Tuning a minibinder against the response regulator VicR

The surface this binder covers on VicR, an OmpR-family response regulator from Enterococcus, is mostly helical and falls into two regions. One is a patch of phenylalanine, leucine and methionine with charged edges, and the other mixes aromatic rings with lysine, arginine and glutamate.

The target sequence is: MFNITIISNNCGTNRKYIHEIKSVGFKVNILSKMDEFERTELSKMSSDVVIIEESGSEDFFNTCELIMKIRRSSNTFIWVMAEKDIRKQKNLYFDLGADGVAASEYEQEIAVQQMRNIVTHSMGYKQLKKEERQLSDQSVVLLPENQSIIVNSGDEIPLTRLEYQVVSALNENIGTALTHEEIYQIVWNKHPEEEKAVKYRVSNIIFHLRKKLKDDSQYIKTVRSKGYMVTE

The starting 77-residue minibinder is: FDFPDVPEDEEVEYDPERGVTRYIFDLIDPDDPDLPDDPDALVVPVYAEDAPGYTPEQIARFFLARGAARVIVIRPN

In silico complex, binder last:
Amino acid sequence: MFNITIISNNCGTNRKYIHEIKSVGFKVNILSKMDEFERTELSKMSSDVVIIEESGSEDFFNTCELIMKIRRSSNTFIWVMAEKDIRKQKNLYFDLGADGVAASEYEQEIAVQQMRNIVTHSMGYKQLKKEERQLSDQSVVLLPENQSIIVNSGDEIPLTRLEYQVVSALNENIGTALTHEEIYQIVWNKHPEEEKAVKYRVSNIIFHLRKKLKDDSQYIKTVRSKGYMVTE
Amino acid sequence: FDFPDVPEDEEVEYDPERGVTRYIFDLIDPDDPDLPDDPDALVVPVYAEDAPGYTPEQIARFFLARGAARVIVIRPN
């Protein structure tokens, strides 16, 4: 039913989270991390989720390049699965376009459940989208159970958790520019740890949002010297 | 890894209150000289400790060659 591609240096299936993925009914394909890294273009595949597996600190630049390469060519969900604590790297991987990062065995188990929930919710909303498209005259529709957006009766666009939370914050404040700090506080629900990084974390999410919106990217407006805004 | 020689401009910012030094690298693009200040451009903040054994310049060149307009390498004092 749903396909997961794992990019890894370990082609075996003896890792606990891979067993869990298979047990919930996902089809798993494992590709060599080194082979995919050396390609000028990723293997063409119809996958619902791509998992980039890390086994050590030597993987850092490989993971970064794979995230950036995948994001240039697709809007597929990207998870990074690491056995080590990579808490500082989590923010960077999200900045580059990852949708999830699991930095421990415990977080890997949670990530499998998150993937299952995304799949289940997206199936329910396809029928509602058809009916809503016919009857709606709204310019923007947010679909929280799918983590997706529809703009101007266009296609349903799946978002990451962070992208969805940012656009939801903007959409709750139509016509008002939210600063980077205001968006950060709403989405991360904590005080900024580093003021410059906060601005870039928010602006990087907006960057990926606009790329996903393509011709409708004007839905999110930059208000110079203030932040970001959506208008009706 | 390929760390190509991209055209870039470096600025160093000391932050003693947070105990870090930030190395700020801006991509030089003659067709878009304001690109690093574009609020919609990709900016990559990266901790130097995530890439041990590499200089801030090497780290920045990796990301600038791959689509970043600005890279901020964060290094403890």

All structures and binding effects here are model predictions, and experiments might show otherwise. Each variant is made from, and compared with, the best design so far, called the reference.

1. Would V44→I together with I72→V disrupt binding to the target? Yes, predicted binding weakens, so the starting design remains the reference. On binder strand 3, residue 44 touches target L96 either way. On strand 4, I72 rests against target Y200, a contact the shorter valine does not hold. That loss is a plausible cause, though the two replacements are not tested separately.

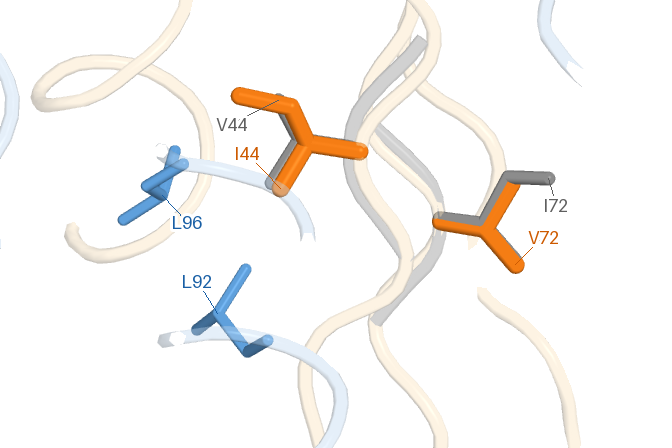
V44→I and I72→V are shown with target L92 and L96, with old side chains in gray, new ones in orange and target residues in blue. Here and below, any dashes link polar atoms that lie close in one sampled model; the text goes by what most predictions agree on, which may be fewer bonds.

2. Does the R66→Y variant gain or lose affinity? It loses predicted affinity and is set aside. From the binder's helix, R66 lies against target E65 and M68, forms a salt bridge with E65 and makes a backbone hydrogen bond to target R72. Tyrosine stays against E65 and M68, hydrogen-bonds to E65 and reaches target K69, but this apparently does not repay the lost salt bridge and R72 bond.

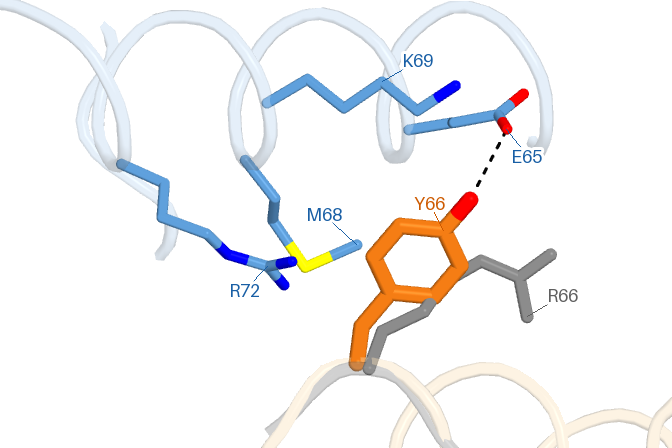
R66→Y is shown with target E65, M68, K69 and R72.

3. Does F63→Y raise binding? It doesn't; it lowers predicted binding sharply. F63, also on the helix, sits among target F60, C64, M68 and L96. The tyrosine variant cannot be placed reliably, so its contacts are unknown. A reasonable inference is that this greasy pocket offers an added hydroxyl too little room or no partner.

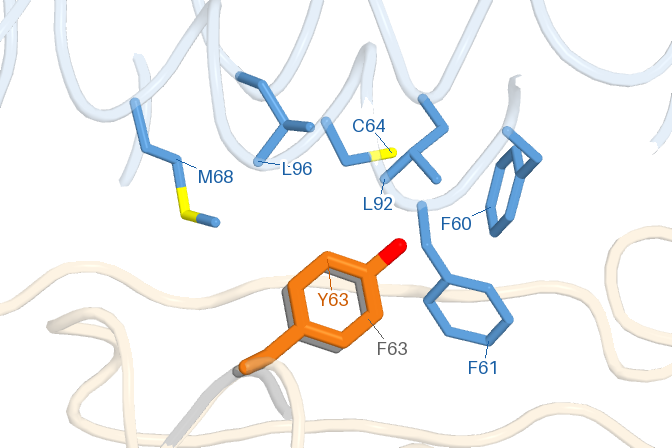
F63→Y is shown with target F60, F61, C64, M68, L92 and L96.

4. Would E13→Q disrupt binding? No, modelled binding looks undisturbed, and the reference stands. On strand 1, E13 forms a salt bridge with target K196, while neutral glutamine makes no lasting contact. Surface ion pairs compete with water, which may be why this one seems dispensable.

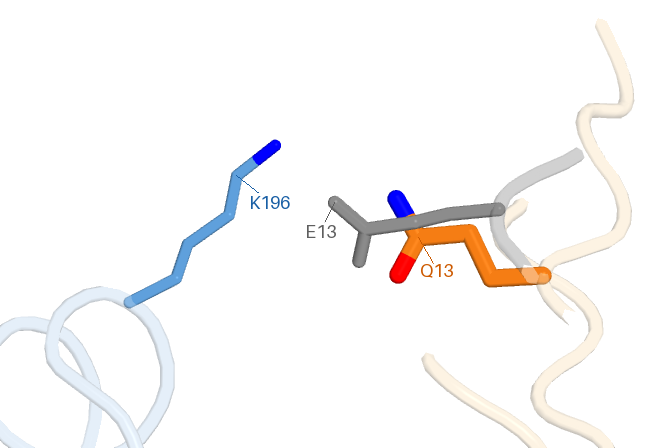
E13→Q is shown with target K196.

5. Is affinity gained or lost with L42→I and R66→F? A great deal is predicted to be lost. In the reference, loop residue L42 leans on target F207 and R66 pairs with target E65, but the variant yields no dependable binding geometry. Phenylalanine cannot form a salt bridge, and isoleucine branches closer to the backbone than leucine, so either or both could be responsible.

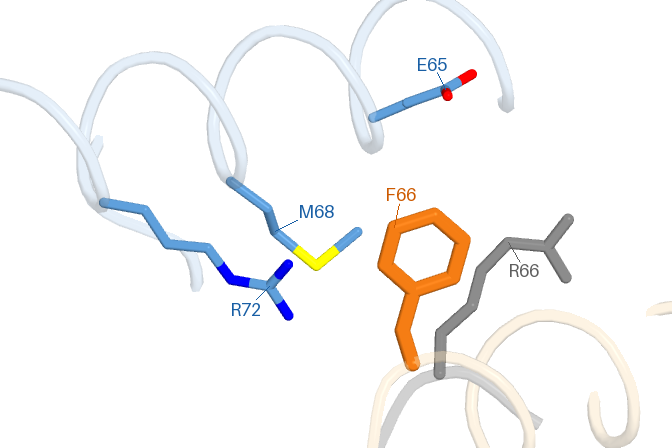
R66→F is shown with target E65, M68 and R72.

6. Does P39→S raise binding? It does in the prediction, and this variant becomes the reference. The loop proline simply touches target T222, whereas serine hydrogen-bonds to target R210 and T222 and lies against target Y228. Binder D38 also gains a salt bridge with target K199. A small side chain that can hydrogen-bond appears to suit this polar corner.

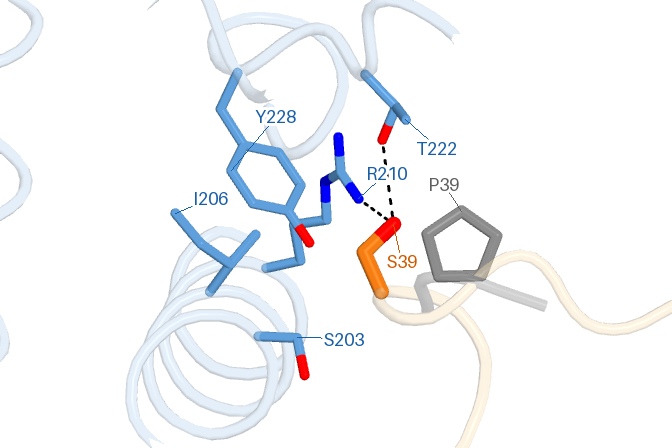
P39→S is shown with target S203, I206, R210, T222 and Y228.

7. Would D50→R with A51→M disrupt binding? Yes, computed binding falls. Both loop positions keep their target partners, F60 and Q89 for residue 50 and F60 and F61 for residue 51, and arginine also reaches target K88. A positive charge beside that lysine may be unfavorable, or methionine may crowd the aromatic rings.

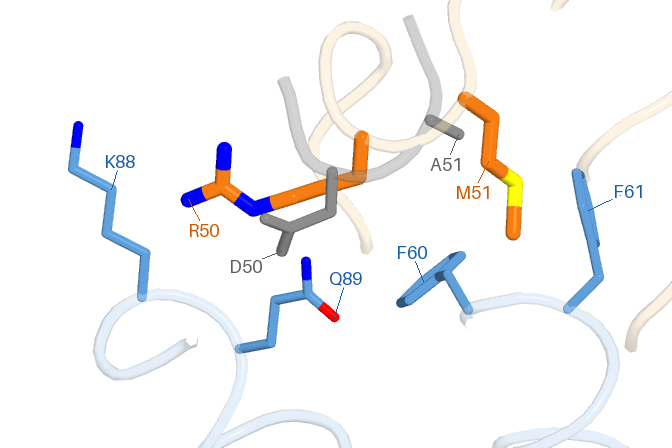
D50→R and A51→M are shown with target F60, F61, K88 and Q89.

8. Does the E8→Y variant gain or lose affinity? It gains predicted affinity, so Y8 joins S39 in the reference. Neither side chain at this strand 1 position touches the target consistently, and elsewhere binder F1 loses contact with target F37. The contacts do not explain the gain.

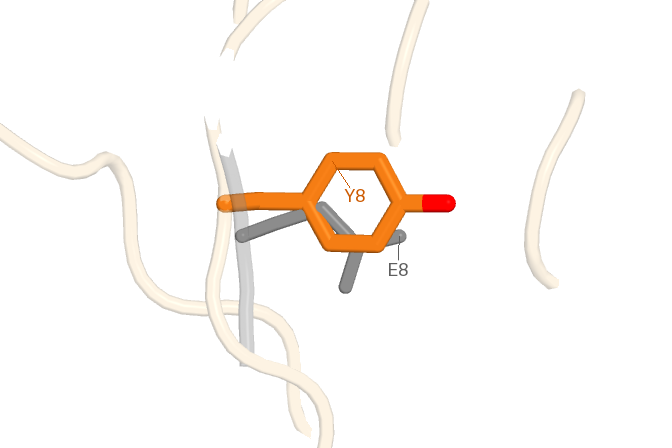
E8→Y is shown, with no target residue close enough to draw.

9. Does P36→A raise binding? It doesn't; modelled binding drops, and proline stays. Neither residue holds a target contact from this loop, yet binder S39 loses its hydrogen bond to target R210 and its contact with target Y228, and binder R22 leaves target K196. Proline's rigid ring may keep the loop in a shape that presents S39.

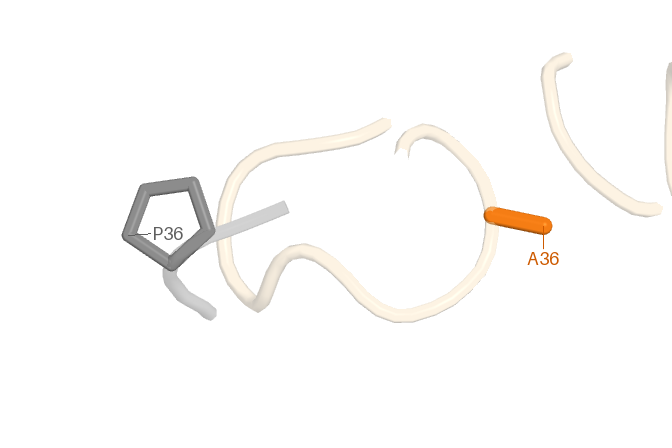
P36→A is shown, with no target residue near enough to include.

10. Would D50→N disrupt binding? No, predicted binding is about level, and the reference keeps D50. Asparagine meets target F60 and Q89 as aspartate does, suggesting that the negative charge matters little here. Added contacts, from binder S39 to target T222 and from binder V46 and F63 to target F60, bring no clear benefit.

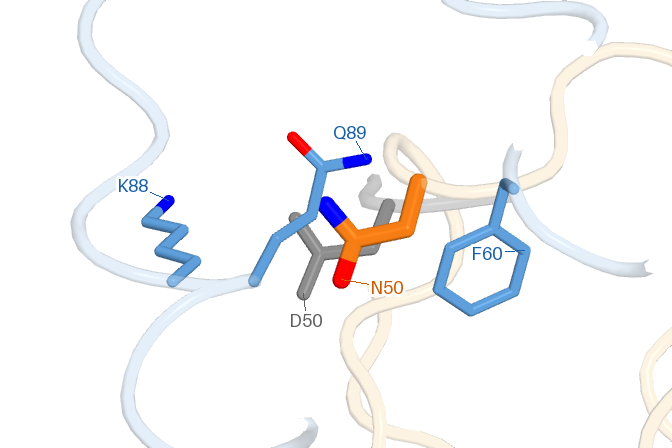
D50→N is shown with target F60, K88 and Q89.

11. Is affinity gained or lost with R66→K? The model predicts a large loss. Lysine keeps the contacts with target E65, M68 and R72, salt bridge included, so the local contacts do not explain it. Elsewhere, binder E49 loses its salt bridge with target K88, and binder R22 and L42 part from target K196 and N204, although binder F1 and F63 pick up target F37 and F60. Positive charge alone seems insufficient to replace arginine.

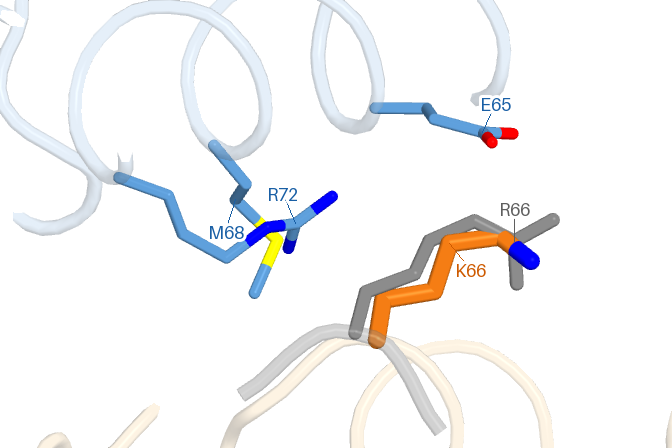
R66→K is shown with target E65, M68 and R72.

12. Does E10→G raise binding? It doesn't; computed binding is flat, and the replacement is not kept. This strand 1 position has no stable target contact before or after. Binder L42 slips away from target N204 without evident cost.

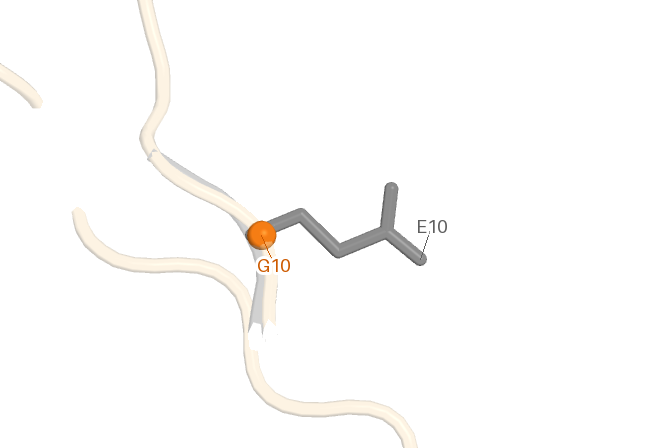
E10→G is shown, with no target residue within drawing range.

13. Would D50→N combined with R66→D disrupt binding? Yes, binding is predicted to weaken. N50 retains target F60 and Q89. D66 keeps target M68 and the backbone bond to target R72, but puts a negative charge beside target E65. Since D50→N alone is neutral, R66→D is the likely cause. Repulsion may contribute, but lysine fares worse still, pointing to a need for arginine's particular reach and shape.

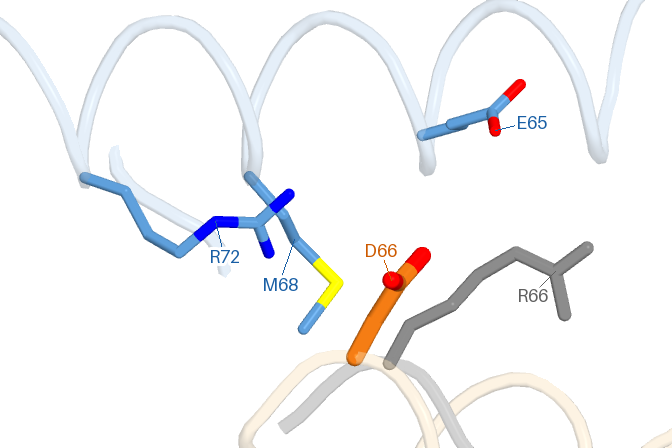
R66→D is shown with target E65, M68 and R72.

14. Does the V43→E variant gain or lose affinity? Its predicted affinity falls steeply. On strand 3, V43 rests against target Y200 and makes a backbone hydrogen bond to target N204. Glutamate holds neither, the binder shifts, and binder S39 loses target R210 and Y228. A charged side chain probably sits poorly where valine covers the aromatic ring.

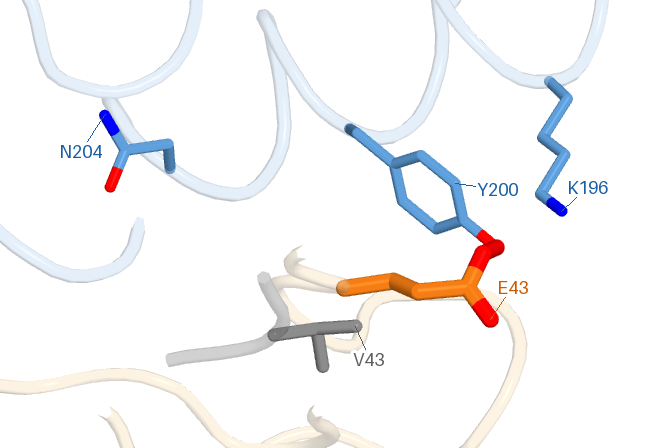
V43→E is shown with target K196, Y200 and N204.

15. Do R22→W and L42→Y together raise binding? They don't; they lower modelled binding greatly. On strand 2, tryptophan touches target K196 as arginine does. Tyrosine at 42, however, trades target N204 and F207 for target M68, and binder S39 again loses target R210 and Y228. The larger ring may displace this loop, though R22→W could share the blame.

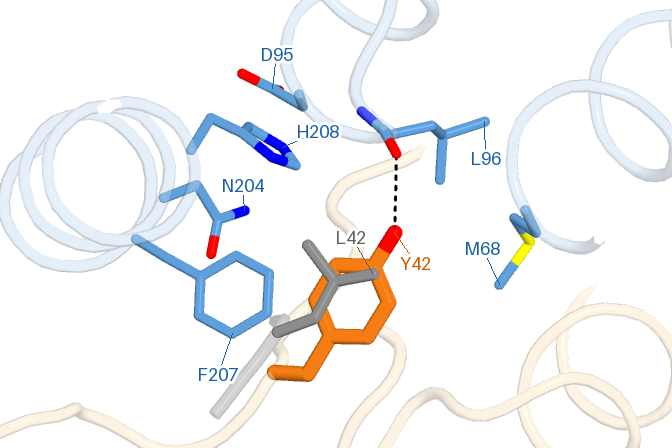
L42→Y is shown with target M68, D95, L96, N204, F207 and H208.

16. Would Y47→H disrupt binding? No, expected binding is much the same, and the reference is unchanged. In the current reference, this strand 3 tyrosine has no persistent target contact, and histidine makes none either. Binder R22, L42 and P45 lose touch with target K196, N204 and A197, respectively, at little apparent cost.

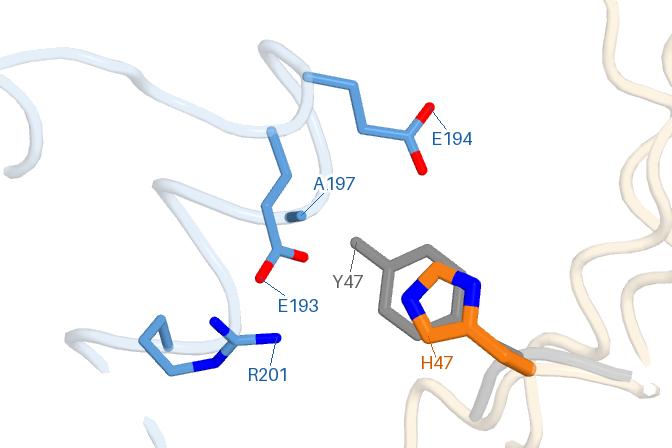
Y47→H is shown with target E193, E194, A197 and R201.

17. Is affinity gained or lost with P45→I and D50→A? It is predicted to rise, and both replacements are kept. On strand 3, proline touches only target A197, while isoleucine also reaches target K196 and Y200. A50 retains target F60 and Q89. Elsewhere, binder V46 gains target F60, binder D15 and R18 approach target E195, and binder V44 and F63 lose target L96. Isoleucine's broader nonpolar contact is a plausible explanation, but neither replacement is tested alone.

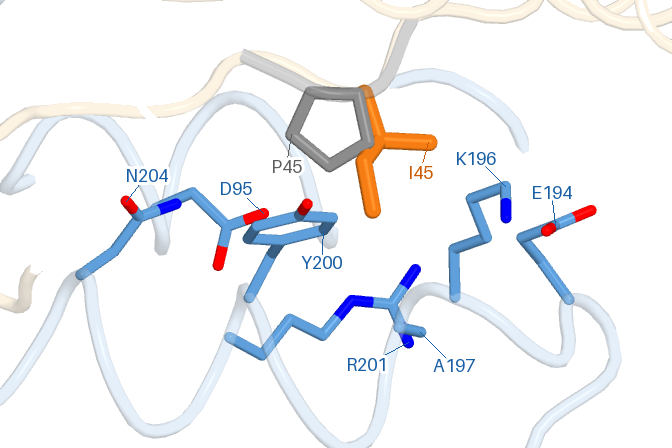
P45→I is shown with target D95, E194, K196, A197, Y200, R201 and N204.

The best design overall carries E8→Y, P39→S, P45→I and D50→A. It is predicted to bind far better than the start, with a confidently modelled interface.

Its sequence is: FDFPDVPYDEEVEYDPERGVTRYIFDLIDPDDPDLPDDSDALVVIVYAEAAPGYTPEQIARFFLARGAARVIVIRPN

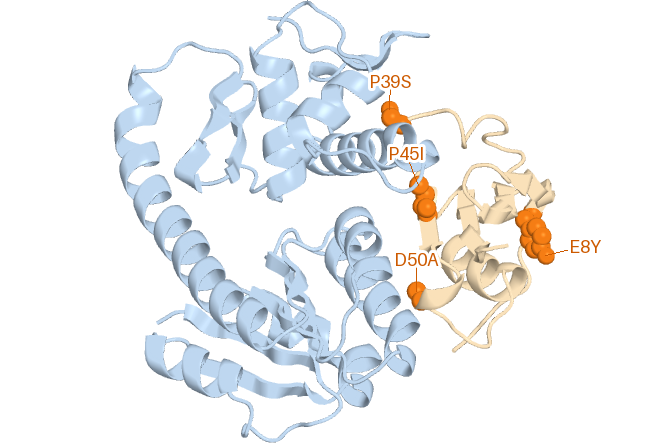
The whole final complex is shown with the target in pale blue, the binder in pale orange and side chains that differ from the start as orange spheres.

What does this target want from a binder? At the patch around target F60, C64 and M68, the predictions favor phenylalanine at binder position 63, with arginine at 66 pairing with target E65. Across target Y200, N204 and F207, they favor aliphatic binder residues: valine at 43 and, on the evidence of paired replacements only, leucine at 42 and isoleucine at 45 and 72. Near target R210 and Y228, they favor a hydrogen-bonding serine at binder position 39, with proline retained at 36. Tyrosine at 8 is preferred for no visible reason, while binder positions 10, 13, 47 and 50 tolerate some change.

The predictions argue against a hydroxyl on binder residue 63, a negative charge at 43, and every tested substitute for R66, even lysine. They also disfavor enlarging binder residues 50 and 51 together, or placing bulky aromatics at both 22 and 42.